User: How does an antibody grip a surface where acidic and basic side chains crowd around a few greasy ones? That is the problem on this helix and its neighbouring loop, in an AlpA family phage regulatory protein from Alphaproteobacteria.

Target: MKDVIRFVSKKGLKEFVPYSPQHIDRLEKAGRFPKRVKLGPGRVAWVLSEIEDWIQGIVAKRDAKTAS

Starting Fv: VH: QVQLVQSGAEVKKPGSSVKVSCKASGYTFTSNVYSWVRQAPGQGLEYLGYIDAYDGETNYNEKFKGRVTITADKSTSTAYMELSSLRSEDTAVYYCARTRAYYFYGKGLQVWGQGTMVTVSS VL: DVVMTQSPLSLPVTLGQPASISCRSSQSVQNYNGNFYVNWFQQRPGQSPRRLIYKASKRASGVPDRFSGSGSGTDFTLKISRVEAEDVGVYYCMQNRYALITFGQGTKLEIK

A model of the two together, with the target as the first chain:
Amino acid sequence: MKDVIRFVSKKGLKEFVPYSPQHIDRLEKAGRFPKRVKLGPGRVAWVLSEIEDWIQGIVAKRDAKTAS
Amino acid sequence: QVQLVQSGAEVKKPGSSVKVSCKASGYTFTSNVYSWVRQAPGQGLEYLGYIDAYDGETNYNEKFKGRVTITADKSTSTAYMELSSLRSEDTAVYYCARTRAYYFYGKGLQVWGQGTMVTVSS
Amino acid sequence: DVVMTQSPLSLPVTLGQPASISCRSSQSVQNYNGNFYVNWFQQRPGQSPRRLIYKASKRASGVPDRFSGSGSGTDFTLKISRVEAEDVGVYYCMQNRYALITFGQGTKLEIK
Repeated sequence: MKDVIRFVSKKGLKEFVPYSPQHIDRLEKAGRFPKRVKLGPGRVAWVLSEIEDWIQGIVAKRDAKTAS
Repeated sequence: QVQLVQSGAEVKKPGSSVKVSCKASGYTFTSNVYSWVRQAPGQGLEYLGYIDAYDGETNYNEKFKGRVTITADKSTSTAYMELSSLRSEDTAVYYCARTRAYYFYGKGLQVWGQGTMVTVSS
Repeated sequence: DVVMTQSPLSLPVTLGQPASISCRSSQSVQNYNGNFYVNWFQQRPGQSPRRLIYKASKRASGVPDRFSGSGSGTDFTLKISRVEAEDVGVYYCMQNRYALITFGQGTKLEIK
């Protein structure tokens, strides 16, 4: 069975990260957040697995500090 | 097109220091994490540590604590690794490698420099 | 530290035959969403390492489909379905689940 790619809307990002839409926009422009996918005119989303990888990077940085 | 170009080979005496540069092109420098990996002749890969070019945060392999310093210069898009108190067993090829910051723990070391041979001999 | 242990360390193979390299991690390299943060690298003689596989099973861009990765728990495998002459080199597994990246010892693939 093939992996299913799942999308998260901009509104849905709040379930994963406590950032304002404006902050998400700034991070993305800086290359510090996964890039959006255009689904159509005025429709954008993010790949869920990329959001999860990004979150894991945050947690791993915290854990590296406490483990050292 | 993402490229990492490293400084040239060096011959050093025991007790001295070496500073290897890694110039990045093709992407915004501050959106990346730069790692350093070495390989002694005929041996495997050994991770030295990284720097996040955005905020300068570093993390070092404990084996090299106190001898390794990793820095980044945003104005020249260049990462550096300095190894002090050199010994003959530090003879190795030193590689820089980078990952986009948001993929750091997802995709690993995507782009590698060509390597810099550092020879430590008397 | 997470120790990555490869076997075999030397792998002579006849051209056109399959090859399989094992890698075991000393502790979990899985995150909460089920992904395994294991990578495989190829280093041809005289060259920089090249990423083949990431997240245990995903092929990097430009890597031929004869290369595949798999694994579960702490056991991971790189397979080459049909070895070609250009595949000679040393293969490394690596974990990046934790900030201190660690590599396996390497497996030297050579043609009989």

Reply: It has to cover nonpolar surface while giving partners to the charges it takes out of water. All structures and outcomes here are computed, not measured. H: and L: mark the antibody's heavy and light chains, target residues have no prefix, and numbering runs sequentially along each chain.

User: What does H:G106N do in CDR-H3?

Reply: The glycine only grazes D53, and the swap leaves computed binding about level. Asparagine rests against D53 and hydrogen-bonds to its backbone, but light-chain hydrogen bonds to E52 and D53 disappear, perhaps cancelling the gain. The start remains the running best.

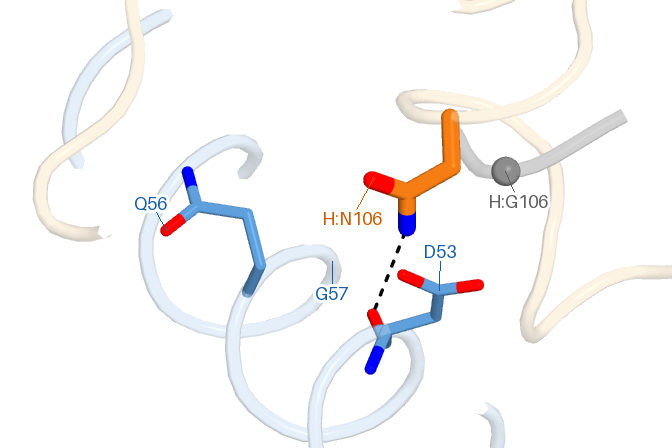
H:G106N beside D53, Q56 and G57, with the old side chain gray, the new one orange and target residues blue. The close-ups each come from a single predicted structure, whose polar contacts are dashed; the description keeps to bonds found in a majority of the models.

User: What about L:N31S with L:N96T?

Reply: L:N31 lies against Q56, while L:N96 has no lasting target contact. This mutant is predicted to bind much as before. Serine still meets Q56 and threonine finds no partner, so both seem to inherit the old roles.

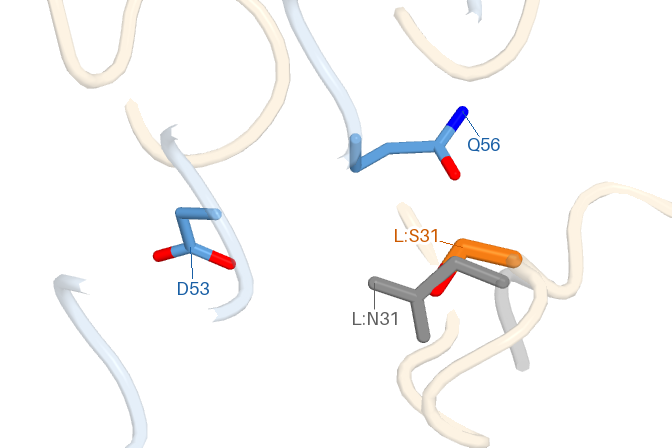
L:N31S near D53 and Q56.

User: And L:N31S alone, at that Q56 contact?

Reply: The modelled interaction holds steady. Serine hydrogen-bonds to Q56 while L:N33 loses its hydrogen bond to E52, plausibly an even trade.

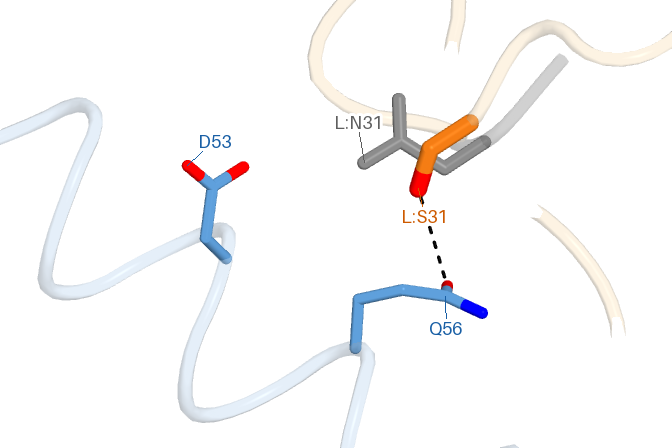
The single swap L:N31S, with D53 and Q56.

User: How do L:N33S and L:N35R fare together?

Reply: In CDR-L1, L:N33 touches and hydrogen-bonds to E52, and L:N35 skims D53. Computed binding hardly moves. Serine keeps the hydrogen bond, and arginine reaches S49 and forms a salt bridge with E52. That bridge may only repay the cost of stripping water from the charges.

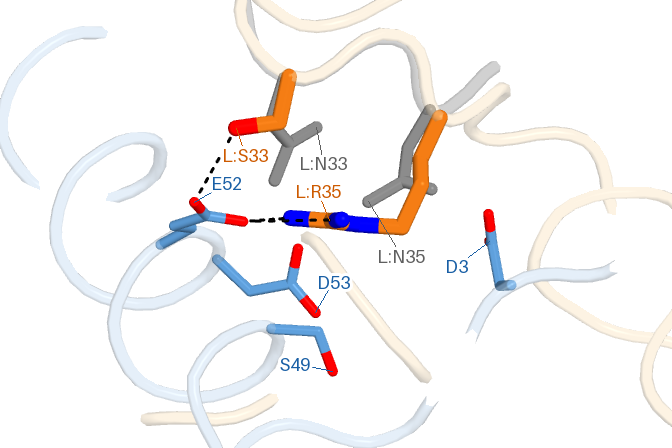
L:N35R and L:N33S among D3, S49, E52 and D53.

User: What happens with L:Y37K?

Reply: The tyrosine hydrogen-bonds to D53 and leans on Q56. Replacing it is expected neither to help nor to hurt. Lysine makes a salt bridge to D53 and a hydrogen bond to Q56, apparently serving the same partners equally well.

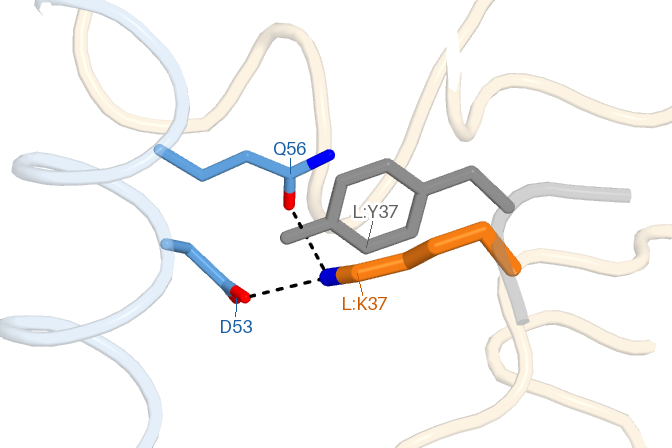
L:Y37K facing D53 and Q56.

User: Suppose both of those Q56 neighbours change, as L:N31S and L:Y37L?

Reply: Predicted binding stays about the same. Leucine has no stable contact and serine scarcely reaches Q56, but L:Y32 takes up Q56 and H:E57 pairs with K61, which may compensate.

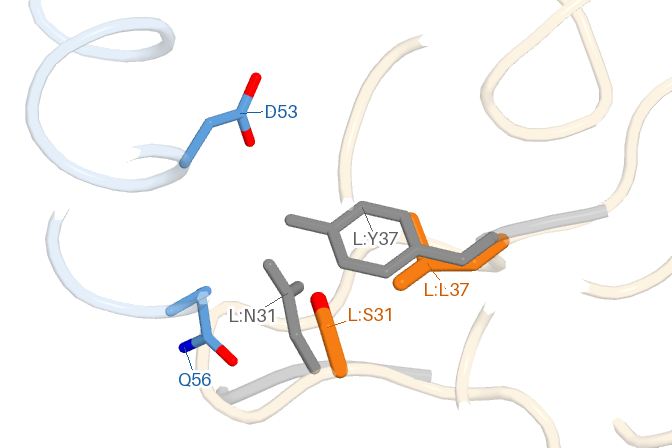
L:Y37L and L:N31S with D53 and Q56.

User: On the heavy chain, what about H:N32G with H:D52S?

Reply: H:N32 brushes R32, and H:D52, in CDR-H2, forms salt bridges with R32 and K61. The mutant is predicted to bind more weakly. It has no reliable pose from which to read contacts. Removing an acid between basic residues is a likely cause, though glycine could also loosen CDR-H1.

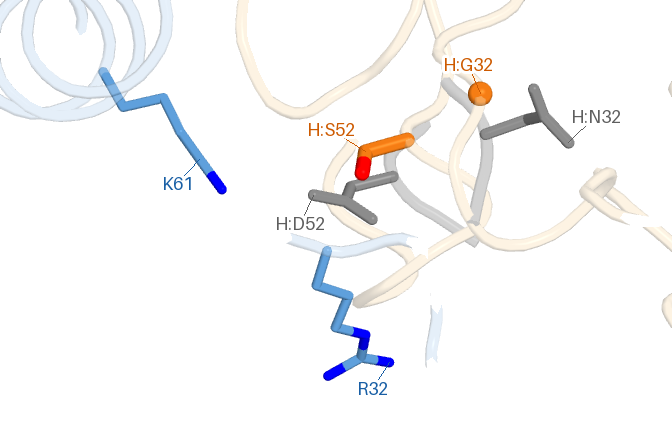
H:D52S and H:N32G, shown with R32 and K61.

User: What does L:N33S do by itself?

Reply: The asparagine sits against E52 and hydrogen-bonds to it. Computed binding is essentially unchanged. Serine preserves both interactions, suggesting that a hydroxyl can stand in for the amide.

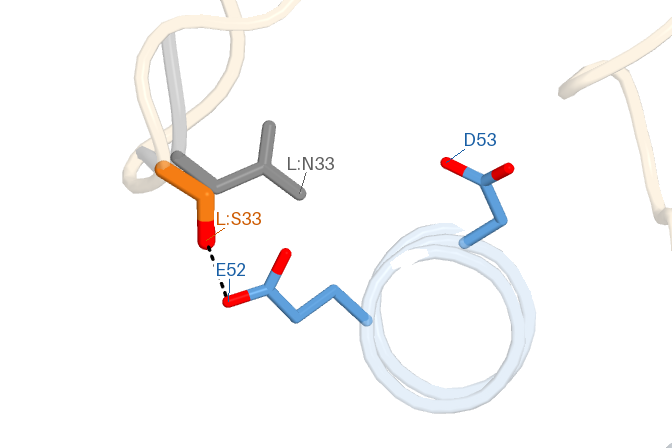
L:N33S next to E52 and D53.

User: And H:G106V, at the glycine that grazes D53?

Reply: Computed binding goes up, and this mutant becomes the running best. Valine nestles against Q56 and the pose shifts: H:E57 pairs with K61 in place of H:D52, H:Y102 gains R32, and H:Y103 moves from E50 to D53. A compact, branched side chain may fill space and restrain the loop in a way that asparagine does not.

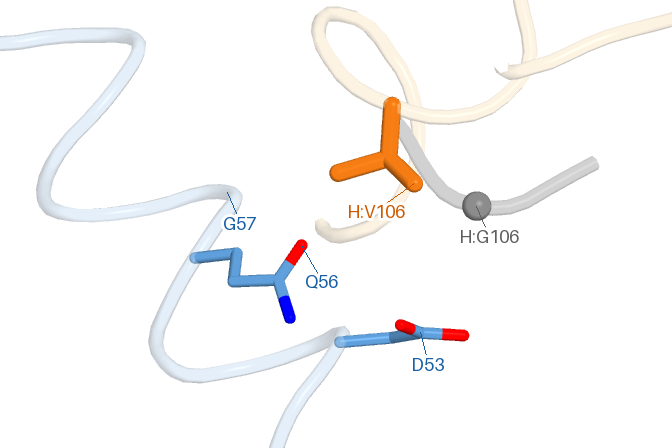
H:G106V alongside D53, Q56 and G57.

User: With valine carried forward, what do H:E57D and L:N31S do?

Reply: H:E57 now bridges to K61 and K65, while L:N31 lightly touches Q56, A60 and D63. The modelled interaction is about as strong as before. Aspartate keeps the bridges and serine meets Q56. The pose shifts, adding hydrogen bonds to A30 and K65 but parting H:V106 from Q56, so gains and losses may balance.

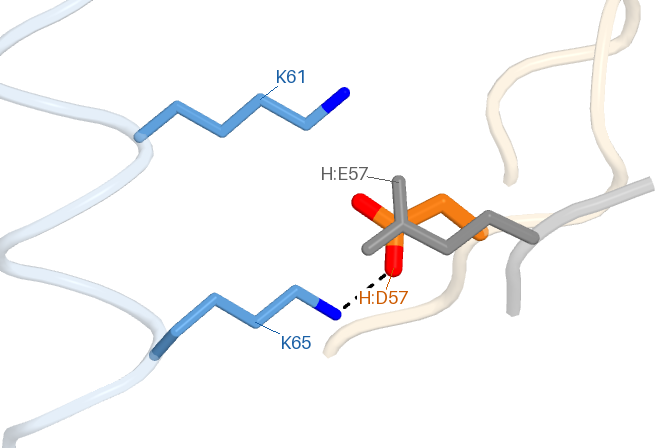
H:E57D with K61 and K65.

User: How about just L:N31S on this background?

Reply: The asparagine skirts Q56, A60 and D63, and the swap makes no real difference to predicted binding. Serine holds no steady contact, so there is probably little to lose.

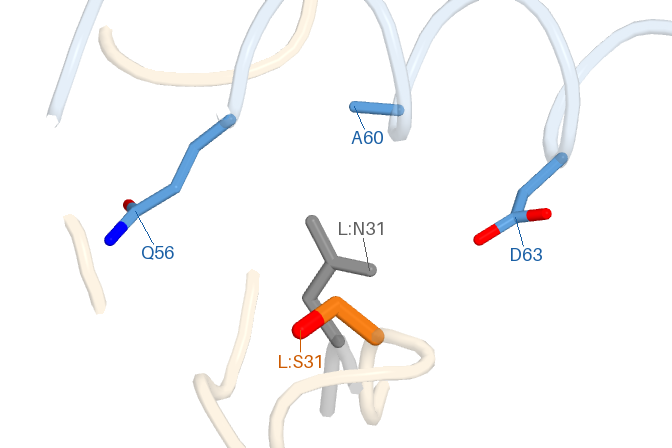
L:N31S near Q56, A60 and D63.

User: What comes of H:D52Q plus H:Y102D?

Reply: H:D52 pairs with R32, and the H:Y102 ring covers R32, F33, P34 and W54. The modelled interaction gets far weaker, and no trustworthy pose emerges. Glutamine removes the charge facing R32, while aspartate offers a charge to a largely nonpolar patch. Either could be responsible.

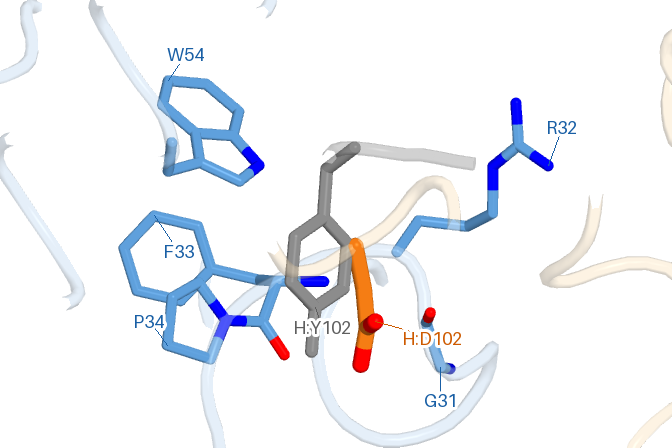
H:Y102D laid onto the earlier design's pose, with G31, R32, F33, P34 and W54.

User: And H:Y105L with L:N31F?

Reply: H:Y105 lies along A60, K61 and A64, and L:N31 has its faint contacts around Q56. Computed binding stays roughly where it is. Leucine loses touch with the target, but phenylalanine settles on Q56 and V59, and H:D52 regains K61. Contact gained in one place may replace contact lost in another.

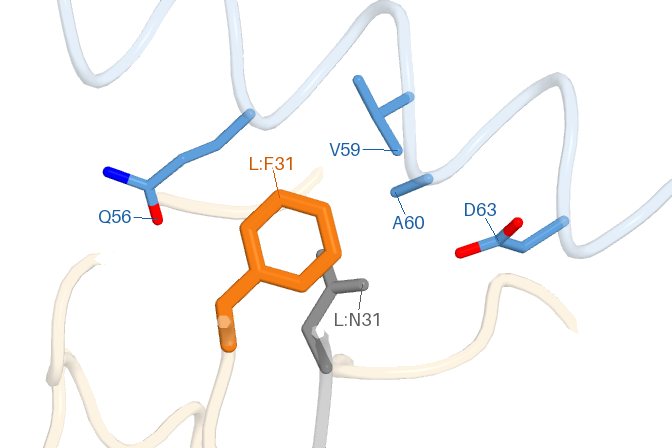
L:N31F among Q56, V59, A60 and D63.

User: What about H:A101S and H:K107H?

Reply: The alanine just reaches R32, as the lysine does D53. The pair is expected to be neutral. Serine hydrogen-bonds to R32 and histidine to D53, but these bonds may be worth no more than the ones to water that they replace.

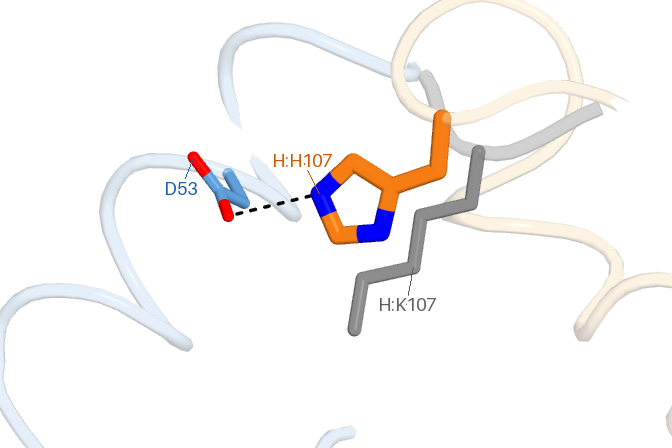
H:K107H beside D53.

User: How does H:Y102M with H:Y103H turn out?

Reply: H:Y102 spans R32, F33, P34 and W54, and H:Y103 rests on D53. These swaps are predicted to diminish binding. Methionine retains only R32 and F33, histidine has no lasting contact, and H:V106 and L:N35 let go of Q56. Broad tyrosine rings probably cover this surface better, though the blame cannot be divided between the swaps.

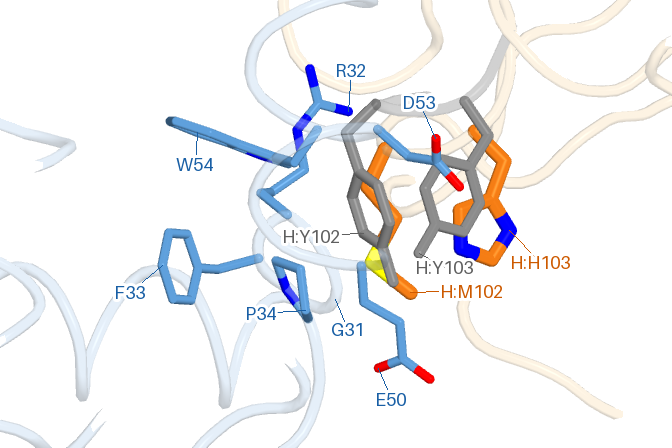
H:Y102M and H:Y103H with G31, R32, F33, P34, E50, D53 and W54.

User: What of H:V106H with L:R97W?

Reply: The valine presses on Q56, while L:R97, in CDR-L3, brushes D63 and A64. Computed binding goes down. Without a dependable pose the reason is uncertain, but either ring might crowd the helix.

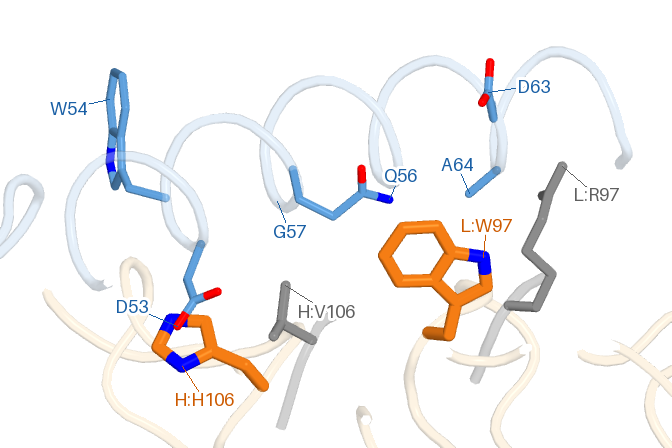
H:V106H and L:R97W, shown with D53, W54, Q56, G57, D63 and A64.

User: And H:T99P with H:K107Q?

Reply: Both sit in CDR-H3, where H:T99 has no stable target contact and H:K107 skims D53. This mutant is predicted to bind far more tightly and becomes the running best. Glutamine hydrogen-bonds to D53, and proline has no steady partner. The pose shifts, bringing H:Y50 and H:D52 onto K61 and passing the backbone hydrogen bond with R32 from H:T30 to H:S31, while H:E57 loses K65 and H:Y102 loses F33. Histidine at H:107 also bonds to D53 in a neutral mutant, so that bond alone is an unlikely explanation. Proline may help shape the loop, but neither swap is isolated.

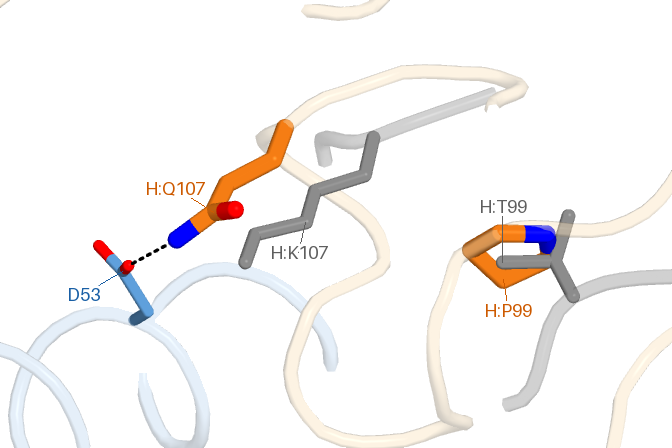
H:K107Q and H:T99P, with D53.

User: Keeping those, what do H:Q110A and L:N31S do?

Reply: H:Q110 makes no lasting contact, and L:N31 now touches and hydrogen-bonds to Q56. The pair is predicted to boost binding, giving a new running best. Serine keeps the hydrogen bond, alanine has no target partner, and L:Y32 gains V59, although L:R97 comes close to the like-charged R62. These contacts do not clearly explain the gain. L:N31S is neutral on earlier backgrounds, but the pose has since changed, so neither swap can take sole credit.

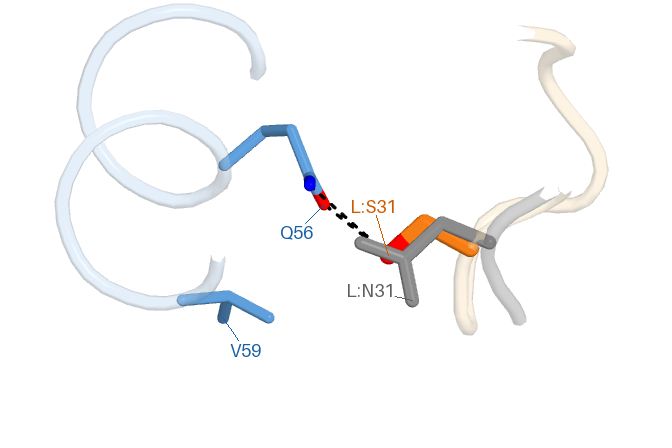
L:N31S near Q56 and V59.

User: Which design is best overall?

Reply: The one carrying H:T99P, H:G106V, H:K107Q, H:Q110A and L:N31S. It is predicted to bind far more tightly than the start, with a confidently modelled interface.

Its sequence: VH: QVQLVQSGAEVKKPGSSVKVSCKASGYTFTSNVYSWVRQAPGQGLEYLGYIDAYDGETNYNEKFKGRVTITADKSTSTAYMELSSLRSEDTAVYYCARPRAYYFYVQGLAVWGQGTMVTVSS VL: DVVMTQSPLSLPVTLGQPASISCRSSQSVQSYNGNFYVNWFQQRPGQSPRRLIYKASKRASGVPDRFSGSGSGTDFTLKISRVEAEDVGVYYCMQNRYALITFGQGTKLEIK

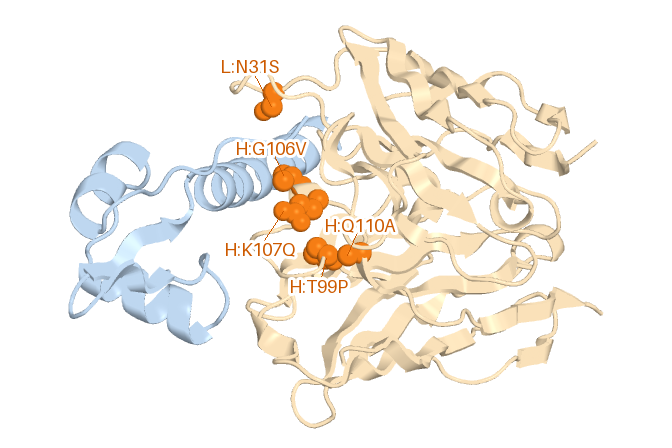
The whole final complex, with the target pale blue, the binder pale orange and side chains that differ from the start as orange spheres.

User: So what does this target want from a binder?

Reply: The predictions favor an aromatic centre with matched charges around it. Tyrosines at H:102 and H:103 cover W54 and the loop from G31 to P34, with H:Y54 against R32 and H:F104 against E50. Acids at H:52 and H:57 meet K61, and H:D52 also holds R32. On the light chain, L:K55, L:K58 and L:R97 answer D53, D3 and D63 respectively.

Within CDR-H3, they favor a compact valine at H:106 against D53 and Q56, and proline at H:99 together with glutamine at H:107. Alanine at H:110 and serine at L:31 are likewise favored as a pair. CDR-L1 otherwise tolerates varied side chains, and an extra hydrogen bond or salt bridge often brings no computed gain.

The warnings all come from paired swaps, so they are inferences: avoid removing the acid at H:52, trading the central tyrosines for smaller or charged residues, or putting bulky rings at H:106 and L:97 together.